Mutations in a nanobody designed against a DUF4913 domain-containing protein

Target, a DUF4913 domain-containing protein from Actinomycetes: MTGTEPTDEEPEFFFADVFVFVSDYLAQMIRRRVNGASATWCPQWWEHPEAGARLSALWLAWEHLRKDPALGMSTWWLHHADPHLRVLMDADSGPFAACSPKDGHTAYPFDPLPVAPRPS

Starting nanobody (numbered sequentially, as is the target): QVQLVESGGGLVQAGGSLRLSCAASGSTSGIALMGWYRQAPGKQRDFLAVIFRSGKTAYADSVKGRFTISRDNAKNTAYLQMNSLKVEDTAVYYCAAVDLSGGFNHYWGQGTQVTVSS

Predicted complex (target, then binder):
């Protein structure tokens, strides 16, 4: 499909999807001490449902806010990127706590939150 | 909703080859990642390979050089070509997809058995 069916109006995403956003932009830009002790990261971040959801939201916020040349990126960093990255990269309590840049992804690190049974 | 259906599993002798297919159906326009995993009895589900919409791929070290993932975006189908099969490749093979419509949603197929005999 696609390329042969032009539309009147096409979505204007700079990055094709969240995977490209992370690999080509976010990961290239973030240069921090990420040692698995105080802060950590997972190279297979998409294996973590919370990380996928947070990074997808962060990407879409970036796509919206980049269009405001005065305050867009400042807002994106302060209100979206910093809070999500603080949670994601927390080596003690974050979703990547069992993973590291050096050792990679650890499968099945944590159980889902418990939920009481409900009637069908 | 996305449904994934694997095919191509079966019994094969060591050294042989199999090609697995995973067809996605339903609301498939948002699928950005497809991948293959496997689970042997009593073991955790292991990552094997992923392919992104861009065509970029990543592989587990244990299968590099023997397994090749590919996809046909028009058919929303991923393939896993498995060569030089070993007895330790015996497992249930699962297809997975990430759909970006309405968030970041994981879908799994029901699995297909691959048995490699010596």
């Amino acid at each position: 499909m696609t390329g042969t069916e032009p539309t009147d109006e096409e979505p204007e995403f700079f990055f094709a999807d969240v995977f490209v956003f992370v690999s080509d932009y976010l990961a290239q830009m973030i240069r921090r001490r990420v040692n698995g002790a105080s802060a950590t990261w997972c190279p297979q971040w998409w294996e973590h449902p919370e990380a996928g959801a947070r990074l997808s939201a962060l990407w879409l916020a970036w796509e919206h806010l980049r269009k405001d040349p005065a305050l867009g990126m400042s807002t994106w960093w302060l209100h979206h990127a910093d809070p999500h990255l603080r949670v994601l990269m927390d080596a003690d309590s974050g979703p990547f706590a069992a993973c590291s840049p050096k050792d990679g992804h650890t499968a099945y690190p944590f159980d889902p939150l418990p939920v009481a049974p409900r009637p069908s | 909703q996305v449904q994934l259906v694997e095919s191509g599993g079966g019994l094969v002798q060591a050294g042989g080859s199999l090609r697995l297919s995973c067809a996605a159906s339903g609301s498939t326009s948002g699928i950005a990642l497809m991948g293959w995993y496997r689970q042997a009895p009593g073991k955790q589900r292991d990552f094997l390979a992923v392919i992104f919409r861009s065509g970029k791929t990543a592989y587990a070290d244990s299968v590099k050089g023997r397994f090749t993932i590919s996809r046909d975006n028009a058919k929303n189908t991923a393939y896993l070509q498995m060569n030089s099969l070993k007895v330790e490749d015996t497992a249930v093979y699962y297809c997975a997809a990430v759909d970006l419509s309405g968030g970041f949603n994981h879908y799994w197929g029901q699995g297909t058995q691959v048995t490699v005999s010596s």

All structures and mutational effects were inferred from computational predictions, and none was measured.

(1) The first design introduced p.Ala32Leu/p.Val98Trp/p.Gly103Tyr. Ala32 in CDR1 had rested against target Asp17 and Phe19, while in CDR3 Val98 had met Phe19 and Gly103 had grazed target Ser56. Following these mutations, predicted binding was greatly reduced from that of the starting nanobody, which remained the running best. No reliable complex emerged. Larger side chains may have crowded the interface, but their effects could not be separated.

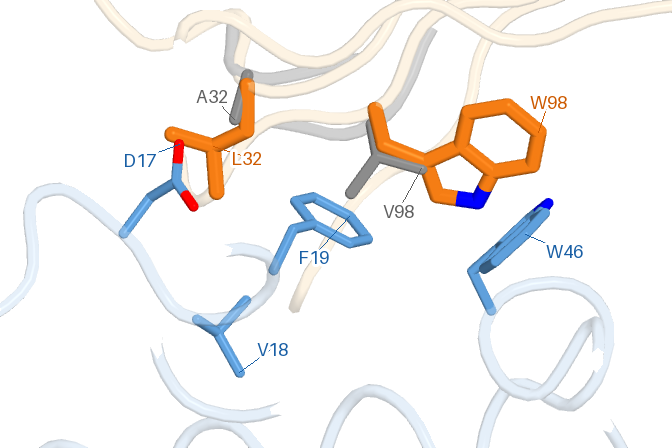
Mutations p.Ala32Leu/p.Val98Trp near target Asp17, Val18, Phe19 and Trp46, with old side chains gray, new ones orange and target residues blue. Here and below, any dashes link polar atoms that lie close in one sampled model; only those that persist from model to model count as bonds in the text.

(2) In p.Leu33Val/p.Phe52Trp/p.Phe104Tyr, each replaced residue had contacted target Phe19 and Trp46: Leu33 from CDR1, Phe52 from CDR2 and Phe104 from CDR3. Phe104 had also reached target Val18, Trp45 and Gly52. The combination was expected to weaken binding severely and was dropped. The binder's placement was uncertain, though reshaping so much of one hydrophobic contact could have spoiled the fit.

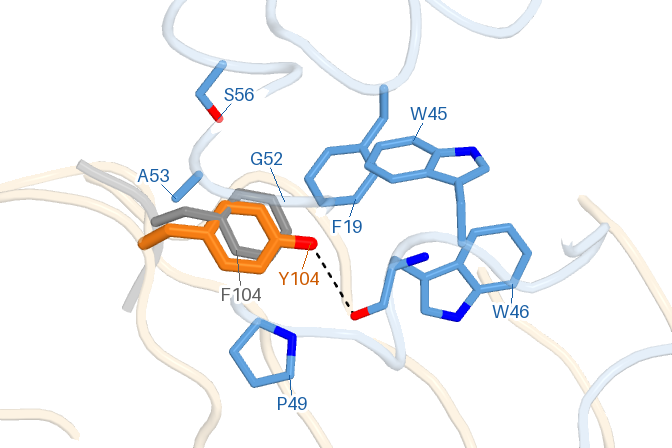
Mutation p.Phe104Tyr near target Phe19, Trp45, Trp46 and Gly52.

(3) Next came p.Phe52Tyr/p.Leu100Phe/p.Gly103Pro. Phe52 had lain against target Phe19 and Trp46, Leu100 in CDR3 against Asp17 and Val18, and Gly103 just beside Ser56. It seemed that these mutations left predicted affinity far lower, and none was kept. No dependable pose was obtained. Proline restricts the backbone and might have distorted CDR3, although either aromatic substitution could also have contributed.

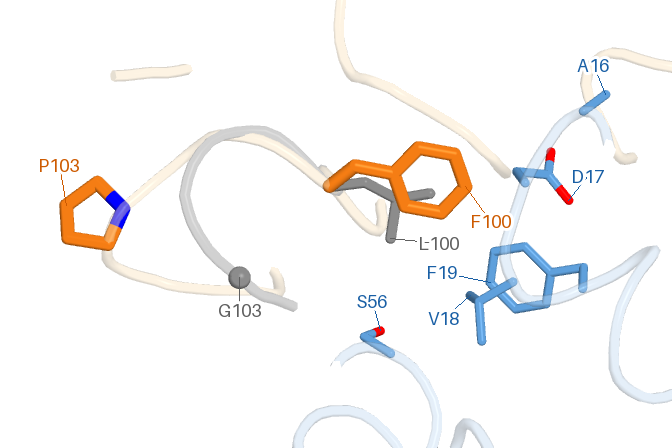
Mutations p.Leu100Phe/p.Gly103Pro, overlaid on the earlier pose, near target Asp17, Val18, Phe19 and Ser56.

(4) The mutations p.Ala32Arg/p.Leu33Arg/p.Phe52Tyr altered residues surrounding target Phe19, of which Ala32 had also touched Asp17 and the others Trp46. With these swapped in, the nanobody ended up a much weaker binder in the model, and the running best stood. Its position was unresolved. Long, charged arginines may have suited this aromatic surface poorly, despite the nearby aspartate.

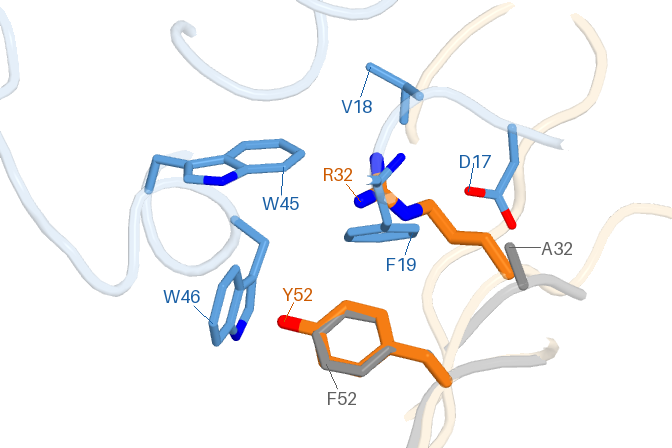
Mutations p.Ala32Arg/p.Phe52Tyr, overlaid on the earlier pose, near target Asp17, Phe19 and Trp46.

(5) In p.Ala32Leu/p.Phe52Met/p.Leu100Ala, the original residues had between them covered target Asp17, Val18, Phe19 and Trp46. In silico, the combination lowered affinity sharply, and it was discarded. Again no trustworthy pose was available. All the replacements were nonpolar, suggesting that shape mattered as well as hydrophobicity.

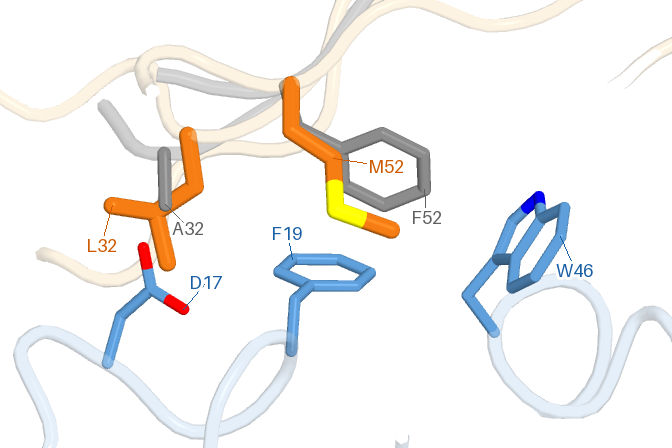
Mutations p.Ala32Leu/p.Phe52Met near target Asp17, Phe19 and Trp46.

(6) The single mutation p.His106Lys replaced a CDR3 histidine that had hydrogen-bonded to the backbone of target Trp46 and leaned on Pro49. The variant probably bound more strongly, according to the prediction, and became the running best. Lys106 exchanged those contacts for a salt bridge with target Glu47. A flexible, positively charged side chain apparently suited this acidic neighbour better than a mostly neutral histidine.

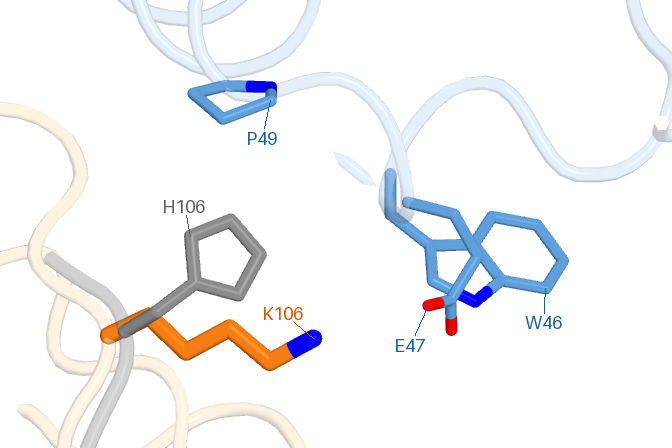
Mutation p.His106Lys near target Trp46, Glu47 and Pro49.

(7) Tested alone, p.Phe52Tyr added a hydroxyl to the ring that had contacted target Phe19 and Trp46. Following this mutation, computed binding was greatly reduced, and Phe52 was retained. Tyr52 still met Phe19 but no longer Trp46. The longer, rigid side chain may have fitted poorly, which could also have contributed to designs 3 and 4.

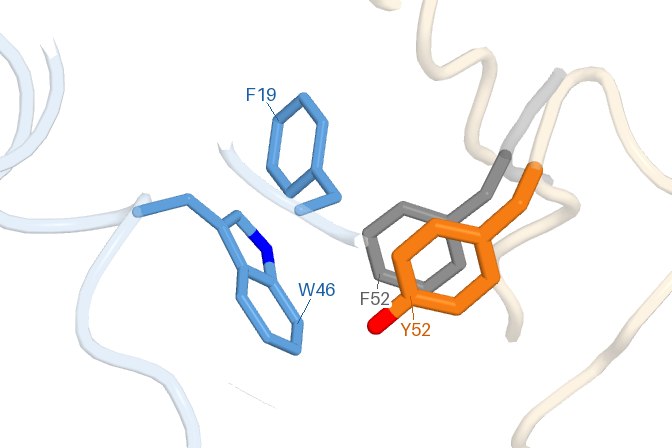
Mutation p.Phe52Tyr near target Phe19 and Trp46.

(8) In p.Gly30Arg/p.Ala58Phe/p.Val98Ile, neither Gly30 in CDR1 nor Ala58 in CDR2 had made lasting contact, whereas Val98 had touched target Phe19. The combination was expected to improve binding, and all three mutations were carried forward. Phe58 settled against target Gln44 and Trp46, Ile98 stayed on Phe19, and Arg30 brushed Phe13 and Trp59. Wider coverage of Trp46 was a plausible cause, although this design alone could not assign credit.

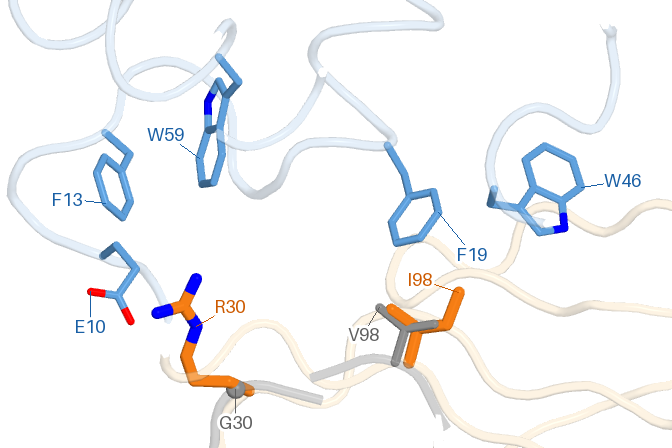
Mutations p.Val98Ile/p.Gly30Arg near target Phe13, Phe19 and Trp59.

(9) The mutation p.Phe104Leu removed the ring lodged among target Val18, Phe19, Trp45, Trp46 and Gly52. It appeared to leave modelled affinity far lower and was not adopted. Leu104 reached Val18, Trp45 and Gly52 but neither Phe19 nor Trp46. Binder Ala32 also lost target Asp17, and Leu100 lost Val18. Leucine was probably too small to fill this aromatic pocket and support the neighbouring contacts.

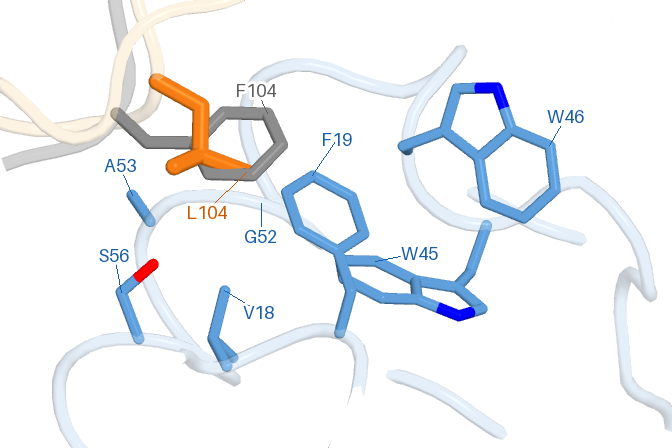
Mutation p.Phe104Leu near target Val18, Phe19, Trp45, Trp46 and Gly52.

(10) In p.Phe52Tyr/p.Phe58Asp/p.Gly102Arg, both phenylalanines had contacted target Trp46, with Phe52 also on Phe19 and Phe58 on Gln44. Gly102 in CDR3 had no stable partner. Swapping these in gave a much weaker predicted binder, leaving the running best unchanged. Tyr52 kept only Phe19, Asp58 and Arg102 made no persistent contact, and binder Val50 lost Trp46. Uncovering that tryptophan probably mattered, though Tyr52 had already been costly alone.

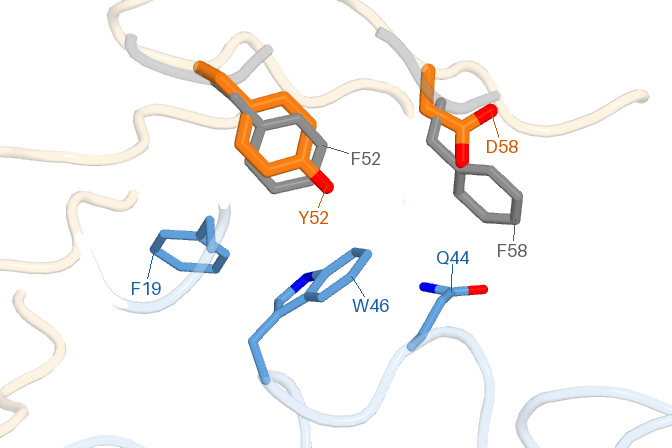
Mutations p.Phe52Tyr/p.Phe58Asp near target Phe19, Gln44 and Trp46.

(11) The mutation p.Leu100Ile moved the branch point of a side chain that had rested on target Asp17 and Val18. In silico, it did not appreciably alter affinity, and Leu100 stayed. Ile100 kept Asp17 and traded Val18 for target Trp59, so one nonpolar contact may have compensated for the other.

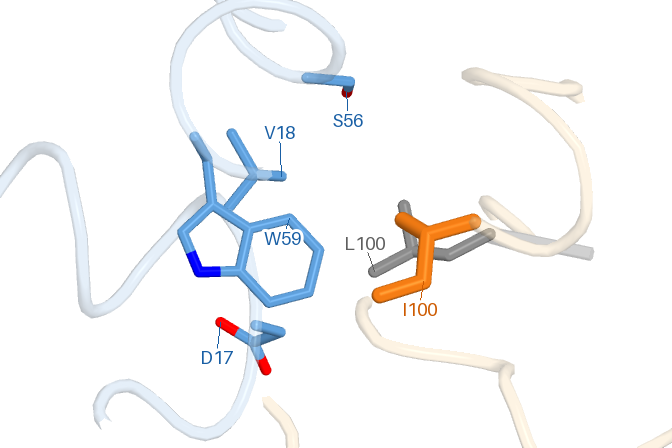
Mutation p.Leu100Ile near target Asp17, Val18 and Trp59.

(12) With p.Phe58Gly, the side chain lying against target Gln44 and Trp46 was removed. The variant was predicted to bind less strongly and was set aside. Gly58 made no lasting contact, and binder Val50 again lost Trp46. This supported a contribution from Phe58 in design 8, perhaps through both its own packing and the positioning of Val50.

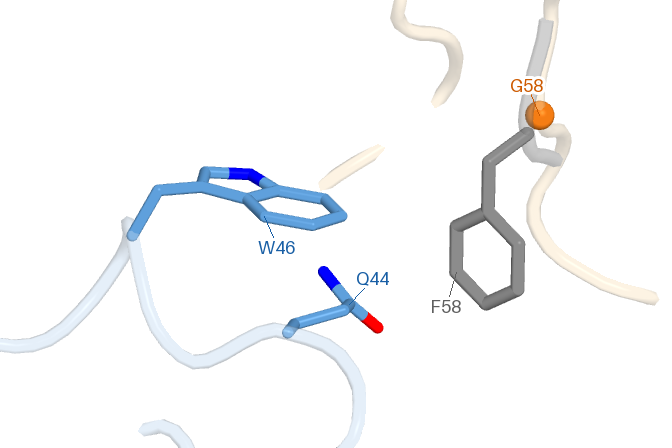
Mutation p.Phe58Gly near target Gln44 and Trp46.

(13) In p.Phe52Glu/p.Asp99Ser/p.Gly102Arg, Phe52 had contacted target Phe19 and Trp46, while Asp99 and Gly102 in CDR3 had no steady partners. Following these mutations, predicted binding was enhanced, and this design became the running best. Glu52 kept Phe19 but lost Trp46 and lay near the like-charged target Asp17. Neither Ser99 nor Arg102 engaged the target consistently, so the mutated residues' contacts did not explain the gain. Elsewhere, binder Arg30 packed against target Glu10 and formed a salt bridge with it, and Leu100 reached Trp59. The loops may have shifted favourably, but no single mutation could be credited.

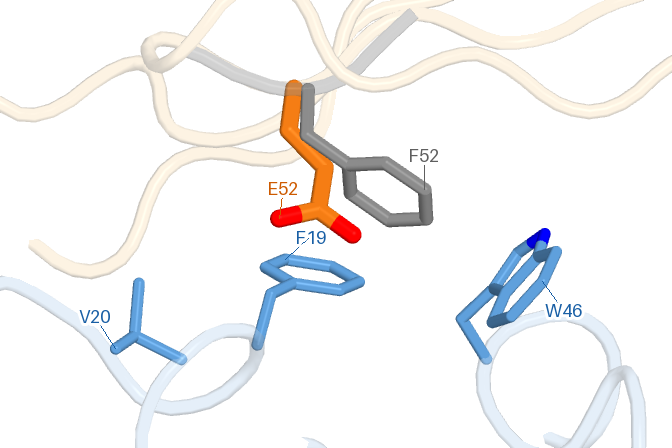
Mutation p.Phe52Glu near target Phe19, Val20 and Trp46.

(14) Next came p.Ser29Asn/p.Val50Leu/p.Leu100Phe. Ser29 in CDR1 had skimmed target Glu9 and Glu10, Val50 in CDR2 had touched Trp46, and Leu100 had met Asp17, Val18 and Trp59. The combination was expected to weaken binding greatly and was dropped. Asn29 made no stable contact, Leu50 kept Trp46, and Phe100 lost Trp59. Binder Leu33 and Phe104 both lost Trp46, and Phe104 also lost Val18, suggesting that added bulk displaced neighbouring side chains.

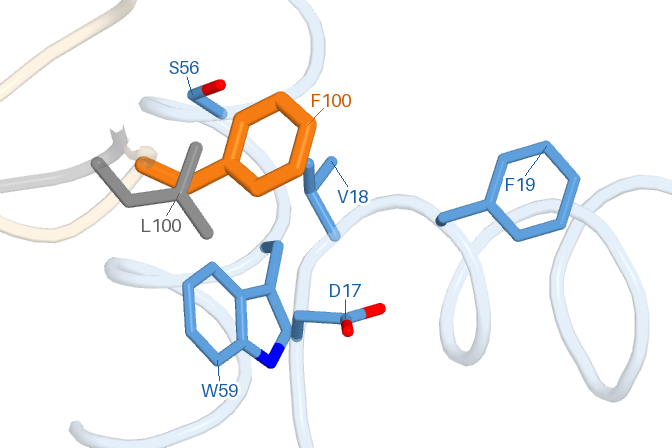
Mutation p.Leu100Phe near target Asp17, Val18 and Trp59.

(15) The mutation p.Phe104Trp enlarged the ring that now contacted target Val18, Phe19, Trp45, Trp46, Gly52, Ala53 and Ser56. It seemed to leave computed affinity about where it was, so Phe104 remained. Trp104 preserved these contacts except Ser56, while binder Arg30 lost its packing against Glu10. The pocket apparently accepted a larger aromatic side chain without rewarding it.

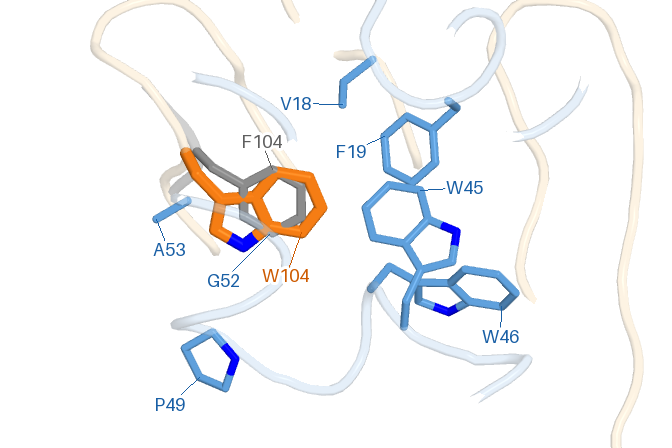
Mutation p.Phe104Trp near target Val18, Phe19, Trp45 and Trp46.

(16) In p.Ala32Ser/p.Leu33Ile/p.Ile98Asn, each original residue had touched target Phe19, with Ala32 also on Asp17 and Leu33 on Trp46. With these swapped in, the nanobody ended up a far weaker predicted binder, and none was retained. Ile33 preserved its contacts, but Ser32 kept only Asp17 and Asn98 disengaged. Polar replacements probably stripped useful packing from Phe19, which a new salt bridge between binder Lys56 and target Asp24 did not offset.

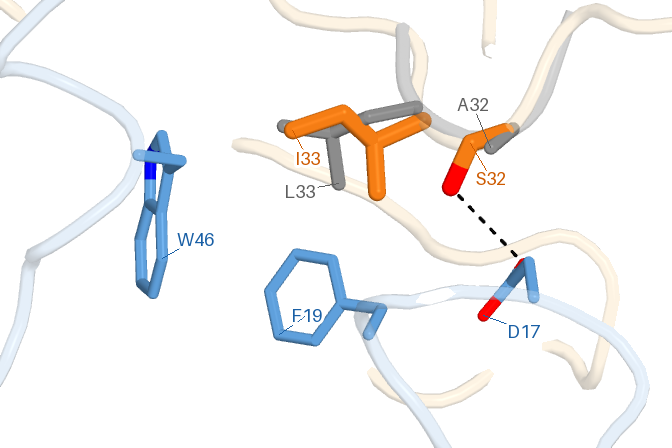
Mutations p.Leu33Ile/p.Ala32Ser near target Asp17, Phe19 and Trp46.

(17) In p.Glu52Met/p.Phe58Thr/p.Gly103Phe, Glu52 had lain on target Phe19 near Asp17, Phe58 had covered Gln44 and Trp46, and the Gly103 backbone had hydrogen-bonded to target Ser56. In silico, the combination lowered affinity sharply, and the running best stood. Met52 kept Phe19 without the like-charge pairing, but Thr58 held only Gln44, Phe103 made no steady contact, and binder Leu100 lost Trp59. These losses probably outweighed any relief of repulsion.

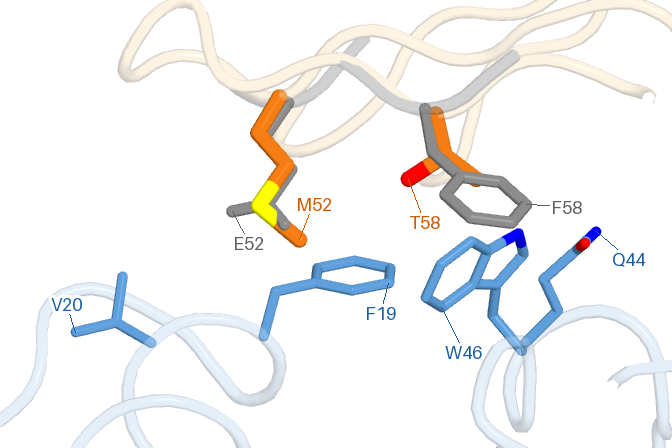
Mutations p.Phe58Thr/p.Glu52Met near target Phe19, Gln44 and Trp46.

(18) In p.Leu33Tyr/p.Lys56Leu/p.Gly103His, Leu33 had contacted target Phe19 and Trp46, Lys56 in CDR2 had grazed Ser23 and Asp24, and Gly103 had hydrogen-bonded to target Ser56. The variant probably bound much less strongly, according to the prediction, and was discarded. No reliable pose emerged, so crowding at binder position 33 or 103 remained conjecture.

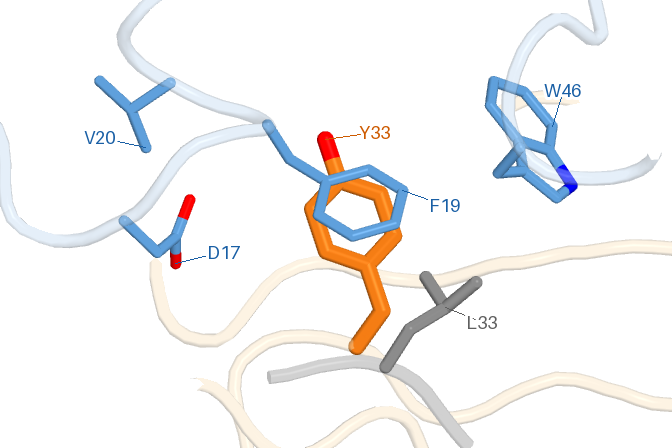
Mutation p.Leu33Tyr near target Asp17, Phe19, Val20 and Trp46.

Design 13 was the best overall, with a confidently modelled interface and far better predicted binding than the starting nanobody. It carried p.Gly30Arg/p.Phe52Glu/p.Ala58Phe/p.Val98Ile/p.Asp99Ser/p.Gly102Arg/p.His106Lys.

Final sequence: QVQLVESGGGLVQAGGSLRLSCAASGSTSRIALMGWYRQAPGKQRDFLAVIERSGKTFYADSVKGRFTISRDNAKNTAYLQMNSLKVEDTAVYYCAAISLSRGFNKYWGQGTQVTVSS

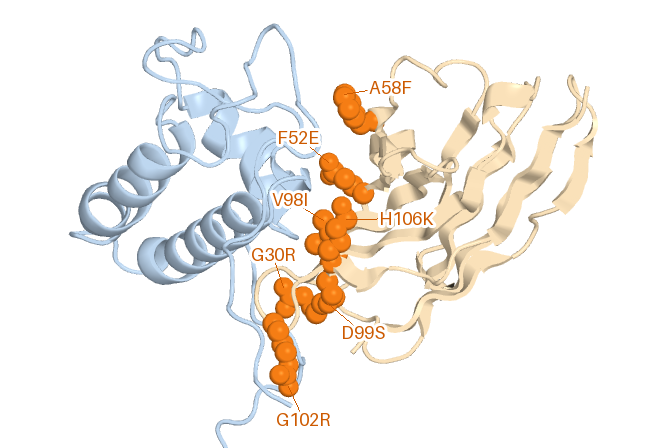
The final complex, with the target pale blue, the binder pale orange and side chains differing from the start shown as orange spheres.

The predictions favoured close nonpolar packing around target Phe19 and Trp46. This called for an aromatic residue at binder position 104 (Phe or Trp), leucine or isoleucine at 100, and a ring at 58 (Phe). The best design also kept compact nonpolar side chains at 32, 33, 50 and 98. At the acidic margins, the predictions favoured Lys106 opposite target Glu47, while Arg30 paired with target Glu10, although its contribution was never isolated. The binder framework added contacts from Tyr37 to target Glu47, from Phe47 to target Gln44, and from Gln44 and the Arg45 backbone to target Tyr108.

The clearest changes to avoid were leucine at binder position 104, glycine at 58 and tyrosine at 52, each unfavourable alone. Position 52 did not require a ring, however, since glutamate was accepted alongside other mutations. Replacing Ala32, Leu33 or Gly103, or placing phenylalanine at 100, always accompanied much weaker predicted binding, but these changes were tested only in combinations and so gave weaker grounds for caution.